The target is acyl-CoA thioesterase.

Target sequence: MAERDTAALEGFPVQLTLPVRWGDMDAFAHVNNTVYFQYFESARIAYFERMGIIEGTPSGAGPILASTQCRFRAPVTYPDTVTVGARIPEVGDDRFRMEYAVWSERLATVAAKGEGVVVSFDYASGSKIPLPEAWRAAIAEIESSQLTG

Starting antibody Fv, numbered sequentially along its heavy and light chains: VH: DVQLQESGPSLVKPSQTLSLTCSVTGDSISSYYWSWIRKFPGNRLEYMGYVFRNGGINYNPSLKSRISITRDTSKNQYYLDLNSVTTEDTATYYCANLSYGYWGQGTLVTVSA VL: DIVLTQSPATLSVTPGNSVSLSCRASQSIFEVLHWYQQKSHESPRLLIKAADELASGIPSRFSGSGSGTDFTLSINSVETEDFGMYFCQQFYGLTFTFGGGTKLEIK

Folding the sequences together gives this model.
């Protein structure tokens, strides 16, 4: 008996489902590599919304993306629907590392993986700052929701 | 449990339209891709087409002039119509979700005068 | 259309031995390839998805490998229940295609 394989995004507390658009494809008829970073961005913003740090204009402490990368496993094509998972497996003094996974409904597998480093930043001073305690607490709560099942 | 079941006639005369129904339980046909596949007597499998979650359709170009795939989401069913059949359309017809490997049990349709 | 060529067409094996089945694509399809088993009078059964991911409920004696154009299905220690037809299928292109199949039979 075959069962639906939904385990690929287990451990990603934030998941965002997005349609693949025709215009996302390049001349080779696959989703352009740069679009995957937009998928990551959307999931990152959804994560930040759950942390409560995306409200209005950043006037003080805010997150800034210091680096990001993507590993492509299988091309995504239109039509399709993707689910983008985001999680924070490591939290440092003034930064945290996010991991992303792009699951393709059409392929029924993870098509791409990514990661990024996010730094806590004071926009007024233009400097990195220690990760706010409110952010640490929010991350811990969001990530623990996966452990309780 | 996702289950698919084909239904329709087992015998169709040449030049008529072959019409089959796939009934799906355990999941909504408004999600994923839902396909029709056929297997010829020589064990050759041929993709015929699918209906996508938004109602979009894709057909195998070799069948495009004769095939129609439709659905009724309220009944959780999707349908195959193959026009102007010949004896070369004799095959076992399957409905399937190819992404997850869910297949119906198949129905043999014989095209014979 | 993307042509999938399976070899050999027939493979005779004594139970307990290991075998490998080949599928070659006419162009790169990355890892976008499934493997199916079909026994007489049964529906196809998904064995391997995306070239190397074992499908749910499939014994670990089955494994898949390959990328691009060359793909392999391996069966370690073939059991009597494993005899039947094996098909590869690609869904990289808009029109999905199947290989011609390999018949696995008792030697």
């Amino acid at each position: 008996m075959a069962e639906r394989d939904t385990a690929a995004l287990e451990g990603f507390p934030v998941q965002l489902t997005l349609p693949v658009r025709w215009g996302d494809m390049d001349a080779f008829a696959h989703v352009n590599n740069t679009v995957y970073f937009q998928y990551f961005e959307s999931a990152r913003i959804a994560y930040f919304e759950r942390m409560g740090i995306i409200e209005g204009t950043p006037s003080g402490a805010g997150p800034i993306l210091a680096s990001t990368q993507c590993r492509f496993r299988a091309p995504v094509t239109y039509p399709d629907t993707v689910t983008v998972g985001a999680r924070i497996p490591e939290v440092g003094d003034d930064r945290f590392r996010m991991e992303y996974a792009v699951w393709s409904e059409r392929l029924a597998t993870v098509a791409a993986k990514g990661e990024g480093v996010v730094v806590s930043f004071d926009y007024a001073s233009g400097s990195k700052i220690p990760l706010p305690e409110a952010w640490r607490a929010a991350i811990a709560e969001i990530e623990s929701s996966q452990l309780t099942g | 449990d996702v289950q698919l079941q084909e239904s329709g006639p087992s015998l169709v005369k040449p030049s008529q339209t072959l019409s089959l129904t796939c009934s799906v339980t355990g999941d909504s046909i408004s999600s994923y891709y839902w396909s029709w596949i056929r297997k010829f007597p020589g064990n050759r499998l041929e993709y015929m087409g699918y209906v996508f979650r938004n109602g979009g359709i894709n057909y195998n170009p070799s069948l495009k002039s004769r095939i129609s795939i439709t659905r009724d989401t309220s009944k959780n069913q999707y349908y195959l119509d193959l026009n102007s059949v010949t004896t070369e359309d004799t095959a076992t017809y399957y409905c399937a979700n190819l992404s997850y490997g869910y297949w119906g049990q198949g129905t043999l349709v014989t095209v014979s005068a | 259309d993307i042509v999938l060529t399976q070899s050999p067409a027939t493979l005779s094996v004594t139970p307990g031995n290991s075998v490998s089945l080949s599928c070659r694509a006419s162009q790169s399809i990355f890892e976008v390839l499934h493997w199916y088993q079909q026994k007489s009078h049964e529906s196809p059964r998904l064995l391997i998805k995306a070239a190397d991911e074992l499908a749910s409920g499939i014994p670990s004696r089955f494994s898949g490998s390959g990328s691009g154009t060359d793909f392999t299905l391996s069966i370690n220690s073939v059991e009597t229940e494993d005899f039947g037809m094996y098909f590869c299928q690609q869904f990289y292109g808009l029109t999905f295609t199947f290989g011609g199949g390999t018949k696995l039979e008792i030697k």

All structures and binding changes here are computer predictions, not lab measurements.

The first trial puts serine in place of light Phe91. All told, this variant is predicted to bind the target more weakly. Neither it nor the starting design can be placed reliably on the target, so contacts cannot explain the drop. The starting design remains the best design so far.

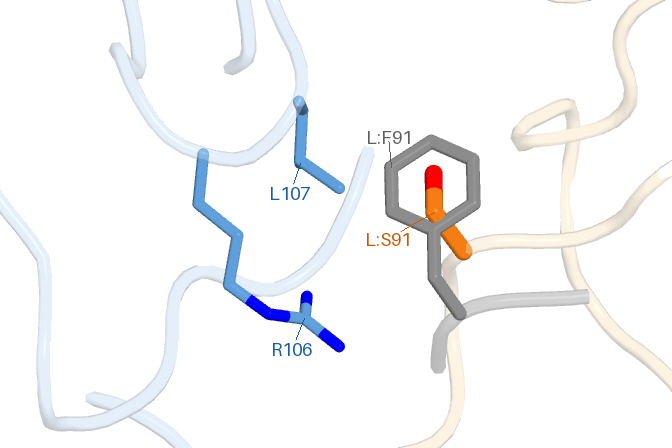
Serine (orange) in place of light Phe91 (gray), with target Arg106 and Leu107 in blue. Each close-up shows one of several predicted models, with close polar atoms joined by dashes; a bond that most other predictions lack is treated as absent in the text.

Consider alanine in place of light Val32, in CDR-L1. Relative to the best design so far, predicted affinity is raised. The antibody now takes up a well-defined position, with the alanine resting against target Ala74. Trimming the branched valine to a methyl group probably lets the two surfaces approach more closely. The mutation is kept.

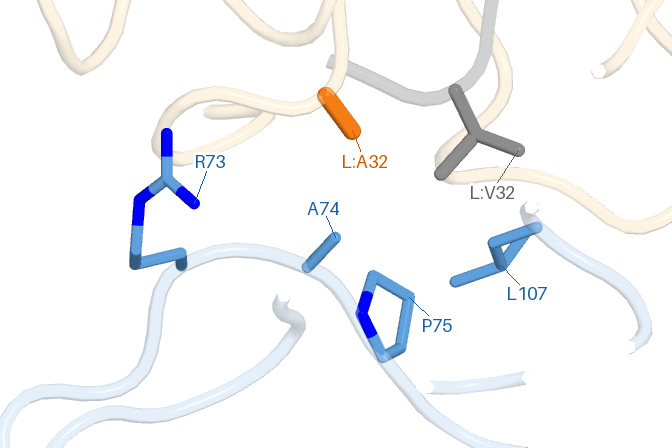
Alanine in place of light Val32, near target Arg73, Ala74 and Pro75.

Leucine in place of light Ala32, applied to this binder, yields a far looser binder in the prediction. The complex no longer has a reliable arrangement. With both valine and leucine faring worse than alanine, the space beside target Ala74 seems to admit only a small side chain. Alanine stays.

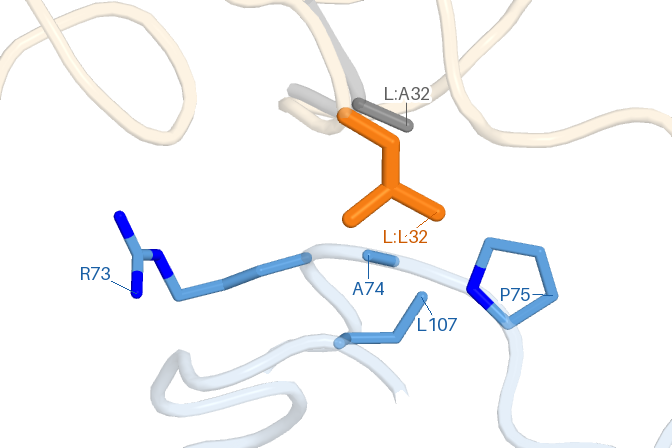
Leucine in place of light Ala32, overlaid on the earlier complex beside target Arg73, Ala74 and Pro75.

With lysine in place of heavy Arg53, in CDR-H2, interaction with the target is expected to be essentially unaffected. The arginine's hydrogen bond to target Thr81 goes, but lysine lies against target Glu105 and preserves the salt bridge to it. Either positive side chain appears to serve, and arginine is retained.

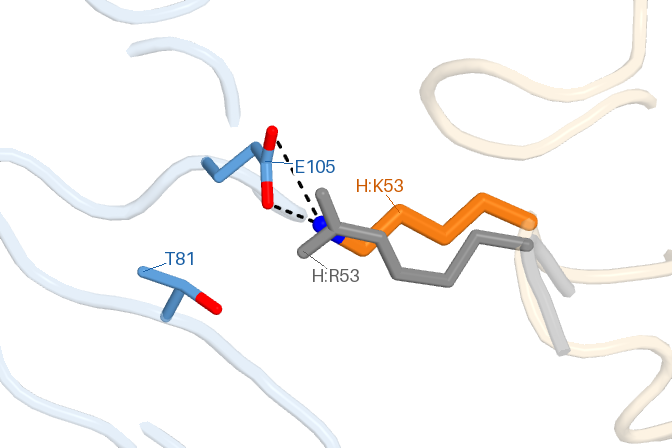
Lysine in place of heavy Arg53, with target Thr81 and Glu105.

For leucine in place of light Phe30, in CDR-L1, the computed verdict is favorable. Phenylalanine only grazes target Phe72 and Arg73, whereas leucine nestles against both, perhaps because it fits this surface better than a flat, rigid ring. Heavy Tyr100 also gains contact with target Asp5. The leucine is carried forward.

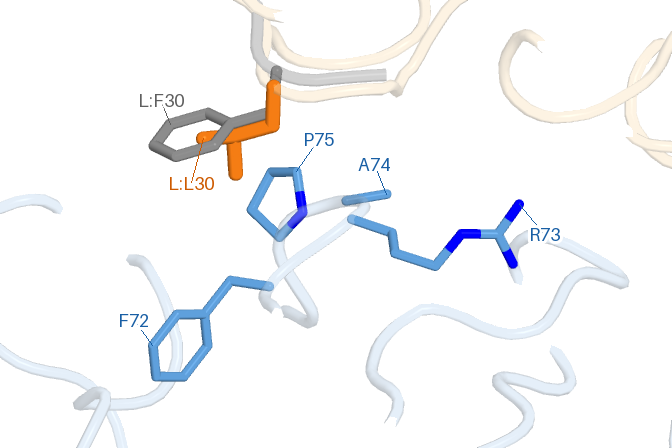
Leucine in place of light Phe30, beside target Phe72 and Arg73.

Next comes glutamate in place of heavy Tyr33, in CDR-H1. All told, this variant is predicted to bind more strongly. Both side chains lie against target Arg106, but the negatively charged glutamate adds a salt bridge, the likely source of the gain. Other contacts shift too: heavy Tyr100 gains a hydrogen bond to the backbone of target Glu105, while heavy Arg53 loses its bond to target Thr81. The glutamate joins the design.

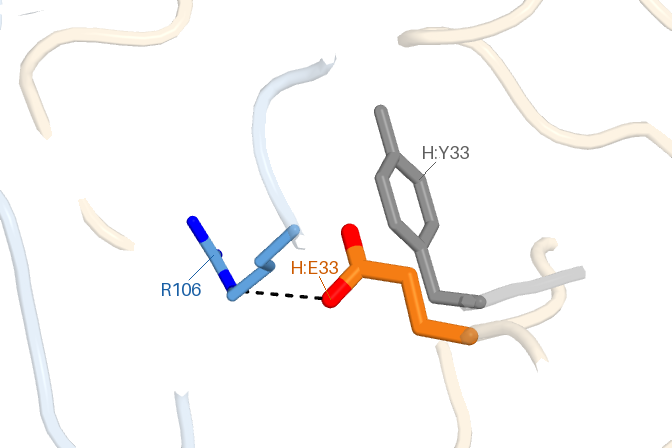
Glutamate in place of heavy Tyr33, with target Arg106.

Consider tyrosine in place of heavy Phe52, in CDR-H2. Modelled affinity is about level with the best design so far. Either ring sits against target Pro79, and the added hydroxyl finds no hydrogen-bonding partner on the target. Phenylalanine stays.

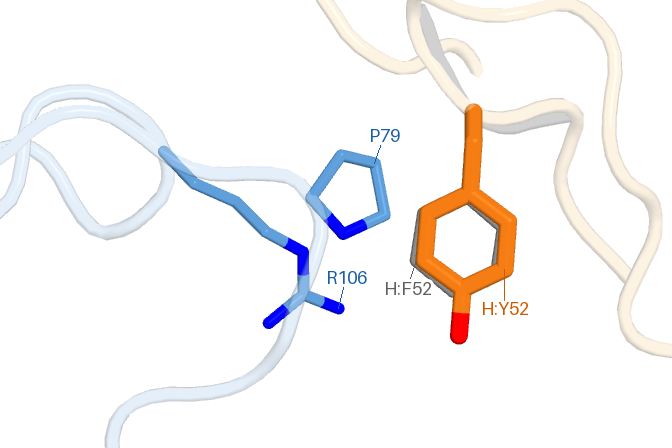
Tyrosine in place of heavy Phe52, near target Pro79 and Arg106.

Aspartate in place of heavy Tyr100, in CDR-H3, yields a binder predicted to be roughly equivalent to the best design so far. Tyrosine touches target Arg4 and Ala108 and hydrogen-bonds to the backbone of target Glu105. Aspartate holds only target Arg4, now with a salt bridge. Meanwhile, light Lys49 pairs with target Asp5, and heavy Glu33 loses its bridge to target Arg106. Gains and losses seem to cancel, and tyrosine remains.

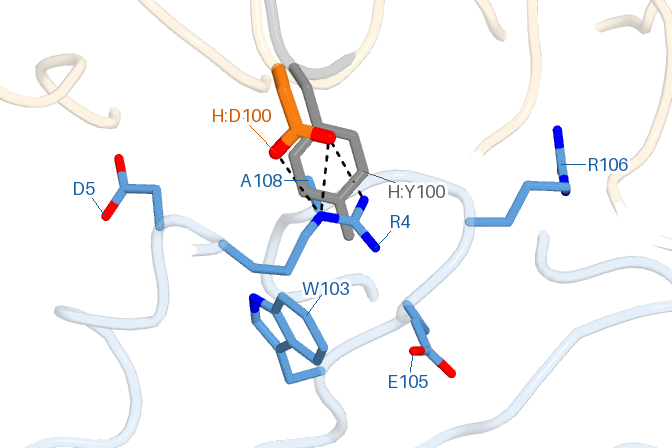
Aspartate in place of heavy Tyr100, among target Arg4, Asp5, Glu105 and Ala108.

With leucine in place of light Asp52, in CDR-L2, binding is expected to be much the same. The aspartate's salt bridge to target Arg73 gives way to a glancing contact, but neighboring light Glu53 takes over the pairing, which may cover the loss. The mutation is set aside.

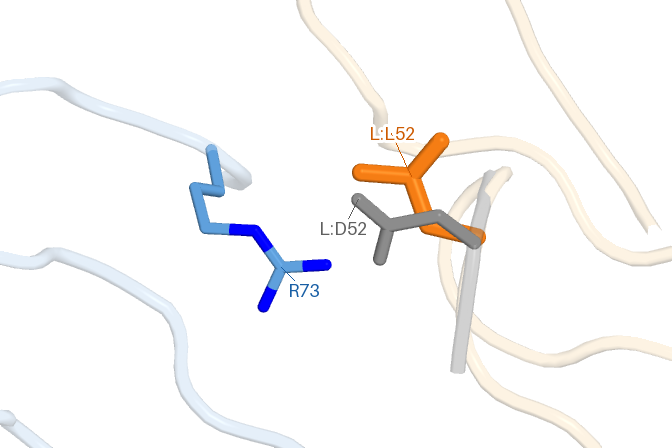
Leucine in place of light Asp52, with target Arg73.

For asparagine in place of heavy Arg53, the predicted effect on binding is unfavorable. The shorter, neutral side chain loses the salt bridge to target Glu105 and makes no lasting contact of its own. A new bridge between light Asp52 and target Arg71 apparently does not compensate. Since lysine is tolerated here, a long, positive side chain seems to be what matters. Arginine stays.

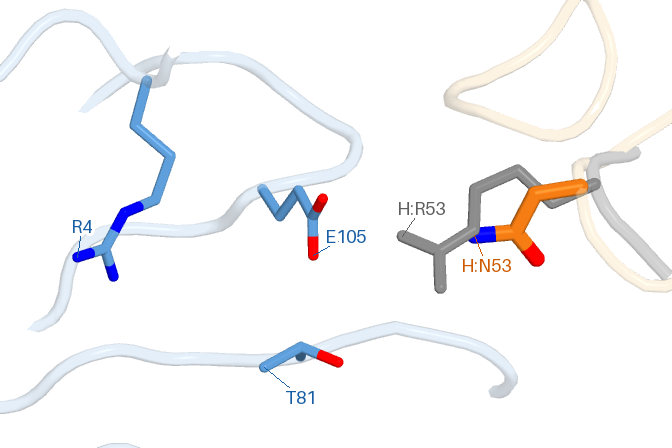
Asparagine in place of heavy Arg53, with target Arg4, Thr81 and Glu105.

The next trial puts asparagine in place of heavy Ser99, in CDR-H3. All told, the modelled variant binds more strongly. Both residues hydrogen-bond to the backbone of target Arg106 and rest against target Leu107, so their own contacts do not explain the gain. A new contact between light Lys49 and target Ala108 may contribute. The asparagine is kept.

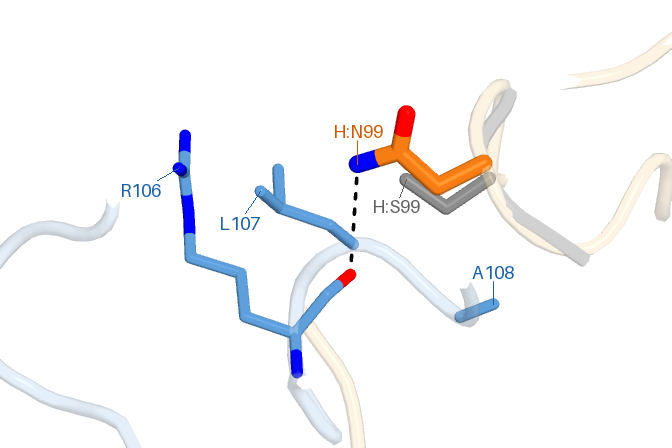
Asparagine in place of heavy Ser99, beside target Arg106, Leu107 and Ala108.

Consider tyrosine in place of heavy Phe52 again, now alongside heavy Asn99. Predicted affinity is neither clearly raised nor lowered. The ring reaches target Arg106 as well as Pro79, and heavy Arg53 gains hydrogen bonds to target Thr81 and the backbone of target Asp80, while light Lys49 loses its packing against target Ala108. Extra contacts do not always add up to a gain, and phenylalanine is retained.

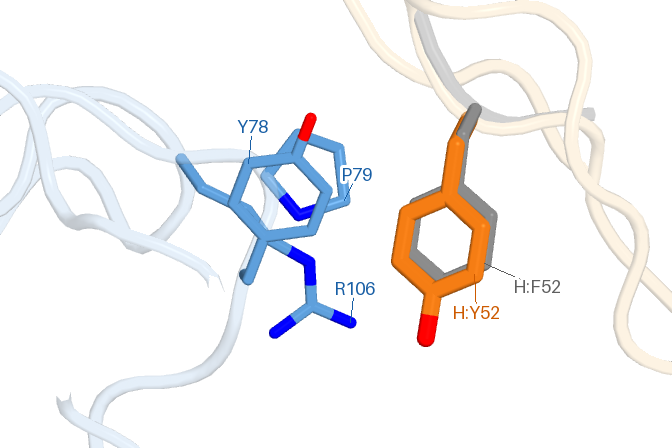
Tyrosine in place of heavy Phe52, with target Tyr78, Pro79 and Arg106.

Isoleucine in place of heavy Tyr100 yields a binder predicted to be looser. Tyrosine lies against target Glu105 and Ala108 and hydrogen-bonds to the former's backbone, whereas isoleucine merely brushes target Ala108. Given that aspartate holds its own through a salt bridge, this position seems to reward a polar interaction, which isoleucine's side chain cannot supply. Tyrosine stays.

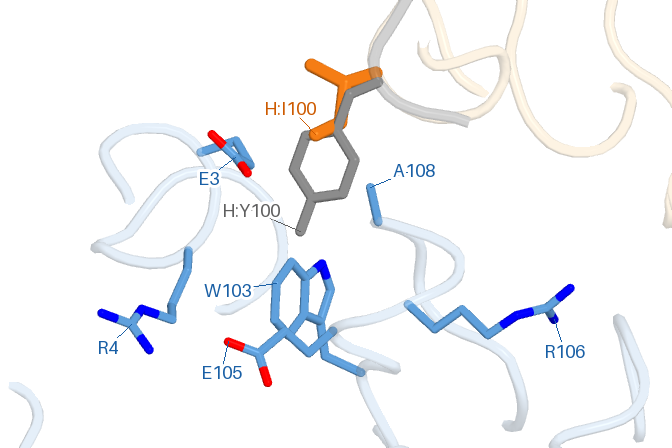
Isoleucine in place of heavy Tyr100, among target Arg4, Glu105 and Ala108.

With arginine in place of heavy Gly26, in CDR-H1, the interaction is expected to be largely unaffected. Glycine shares a backbone-to-backbone hydrogen bond with target Ala2, while arginine makes no persistent contact. That bond, near the tip of the target chain, probably contributes little. The mutation is not adopted.

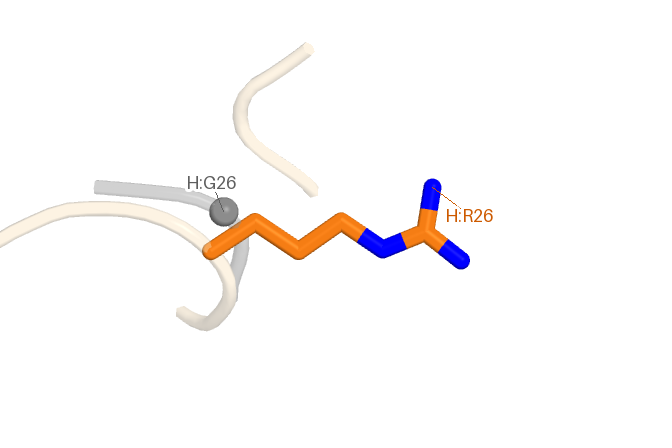
Arginine in place of heavy Gly26, with no target residue close enough to draw.

For threonine in place of heavy Ser30, also in CDR-H1, the computed verdict is neutral. Neither residue steadily engages the target, so the extra methyl group presumably has little to act on. Light Lys49 loses its packing against target Ala108 at no evident cost. Serine remains.

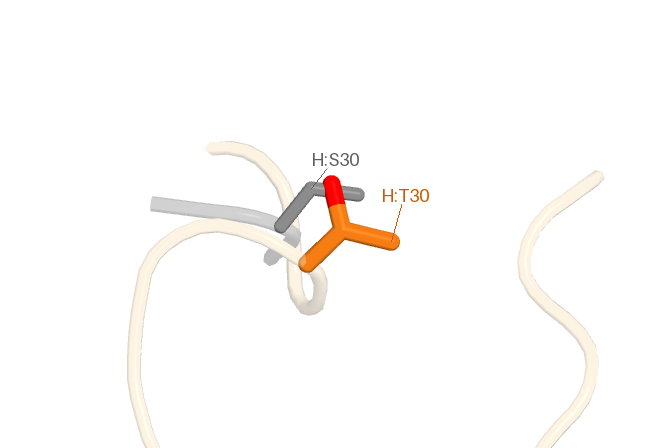
Threonine in place of heavy Ser30, with no target residue near enough to show.

Now take asparagine in place of heavy Gly26. All told, this variant is predicted to bind about as well as the best design so far. The backbone bond to target Ala2 fades to a faint touch, again suggesting that it is dispensable. Glycine stays.

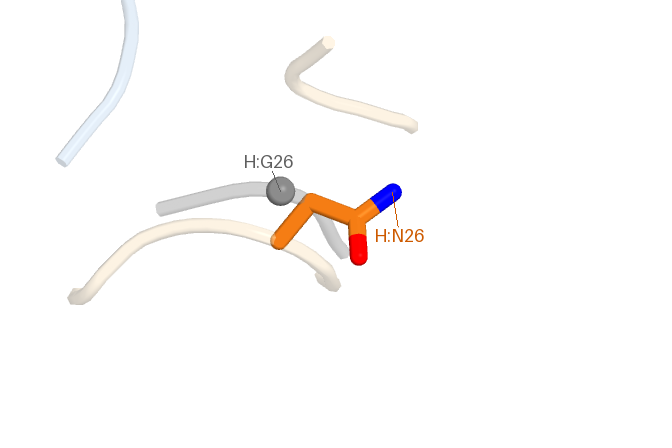
Asparagine in place of heavy Gly26, with no target residue within drawing range.

Consider tyrosine in place of heavy Glu33, which restores the starting residue. Relative to the best design so far, predicted affinity is sharply lowered. Tyrosine still lies against target Arg106 but cannot form the salt bridge. Heavy Tyr100 also loses its bond to the backbone of target Glu105, heavy Asn54 its contact with target Pro79, and light Lys49 its packing against target Ala108. New light-chain contacts with target Arg73 and Thr109 do not rescue it. The charge pair may therefore steady the surrounding interface, and glutamate is retained.

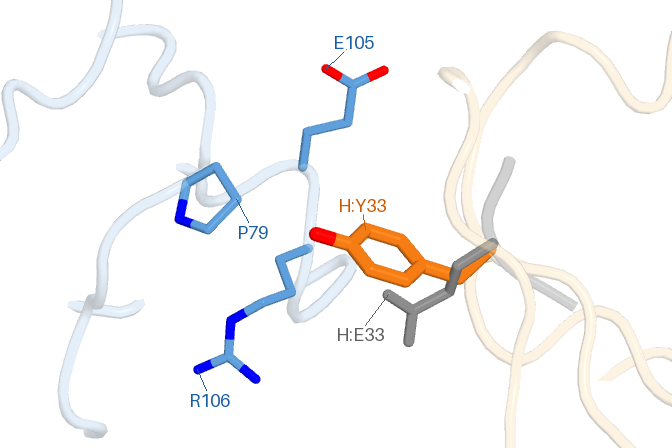
Tyrosine in place of heavy Glu33, with the earlier binder overlaid on the new complex near target Pro79, Glu105 and Arg106.

The best design overall combines alanine in place of light Val32, leucine in place of light Phe30, glutamate in place of heavy Tyr33 and asparagine in place of heavy Ser99. It is predicted to bind far better than the starting antibody, with a confidently modelled interface.

Final sequence: VH: DVQLQESGPSLVKPSQTLSLTCSVTGDSISSYEWSWIRKFPGNRLEYMGYVFRNGGINYNPSLKSRISITRDTSKNQYYLDLNSVTTEDTATYYCANLNYGYWGQGTLVTVSA VL: DIVLTQSPATLSVTPGNSVSLSCRASQSILEALHWYQQKSHESPRLLIKAADELASGIPSRFSGSGSGTDFTLSINSVETEDFGMYFCQQFYGLTFTFGGGTKLEIK

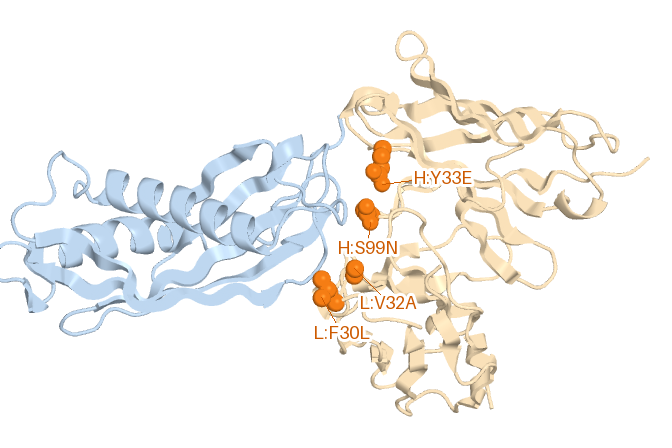
The whole final complex, with the target pale blue, the binder pale orange and the mutated side chains as orange spheres.

The predictions favor a binder that grips two stretches of this target. Along target Arg71 to Pro75, they prefer a close fit: a small alanine at light 32 against target Ala74, and leucine over phenylalanine at light 30 against target Phe72 and Arg73. Light Glu31 and Asp52 offer negative charge to the target's arginines, though the aspartate is replaceable. Light Phe91 spans target Ala74 and Leu107 in the final model, which may be why it is preferred to serine.

Along target Glu105 to Ala108, the predictions favor matched charges and hydrogen bonds: glutamate at heavy 33 for target Arg106, arginine or lysine at heavy 53 for target Glu105, and asparagine at heavy 99 for the target backbone. Heavy 100 accepts tyrosine or aspartate, each with its own polar partner. The mutations tried at heavy 26, 30 and 52 make little difference. For predicted binding, the things to avoid are bulk at light 32, serine at light 91, isoleucine at heavy 100 and loss of the charge at heavy 33 or 53.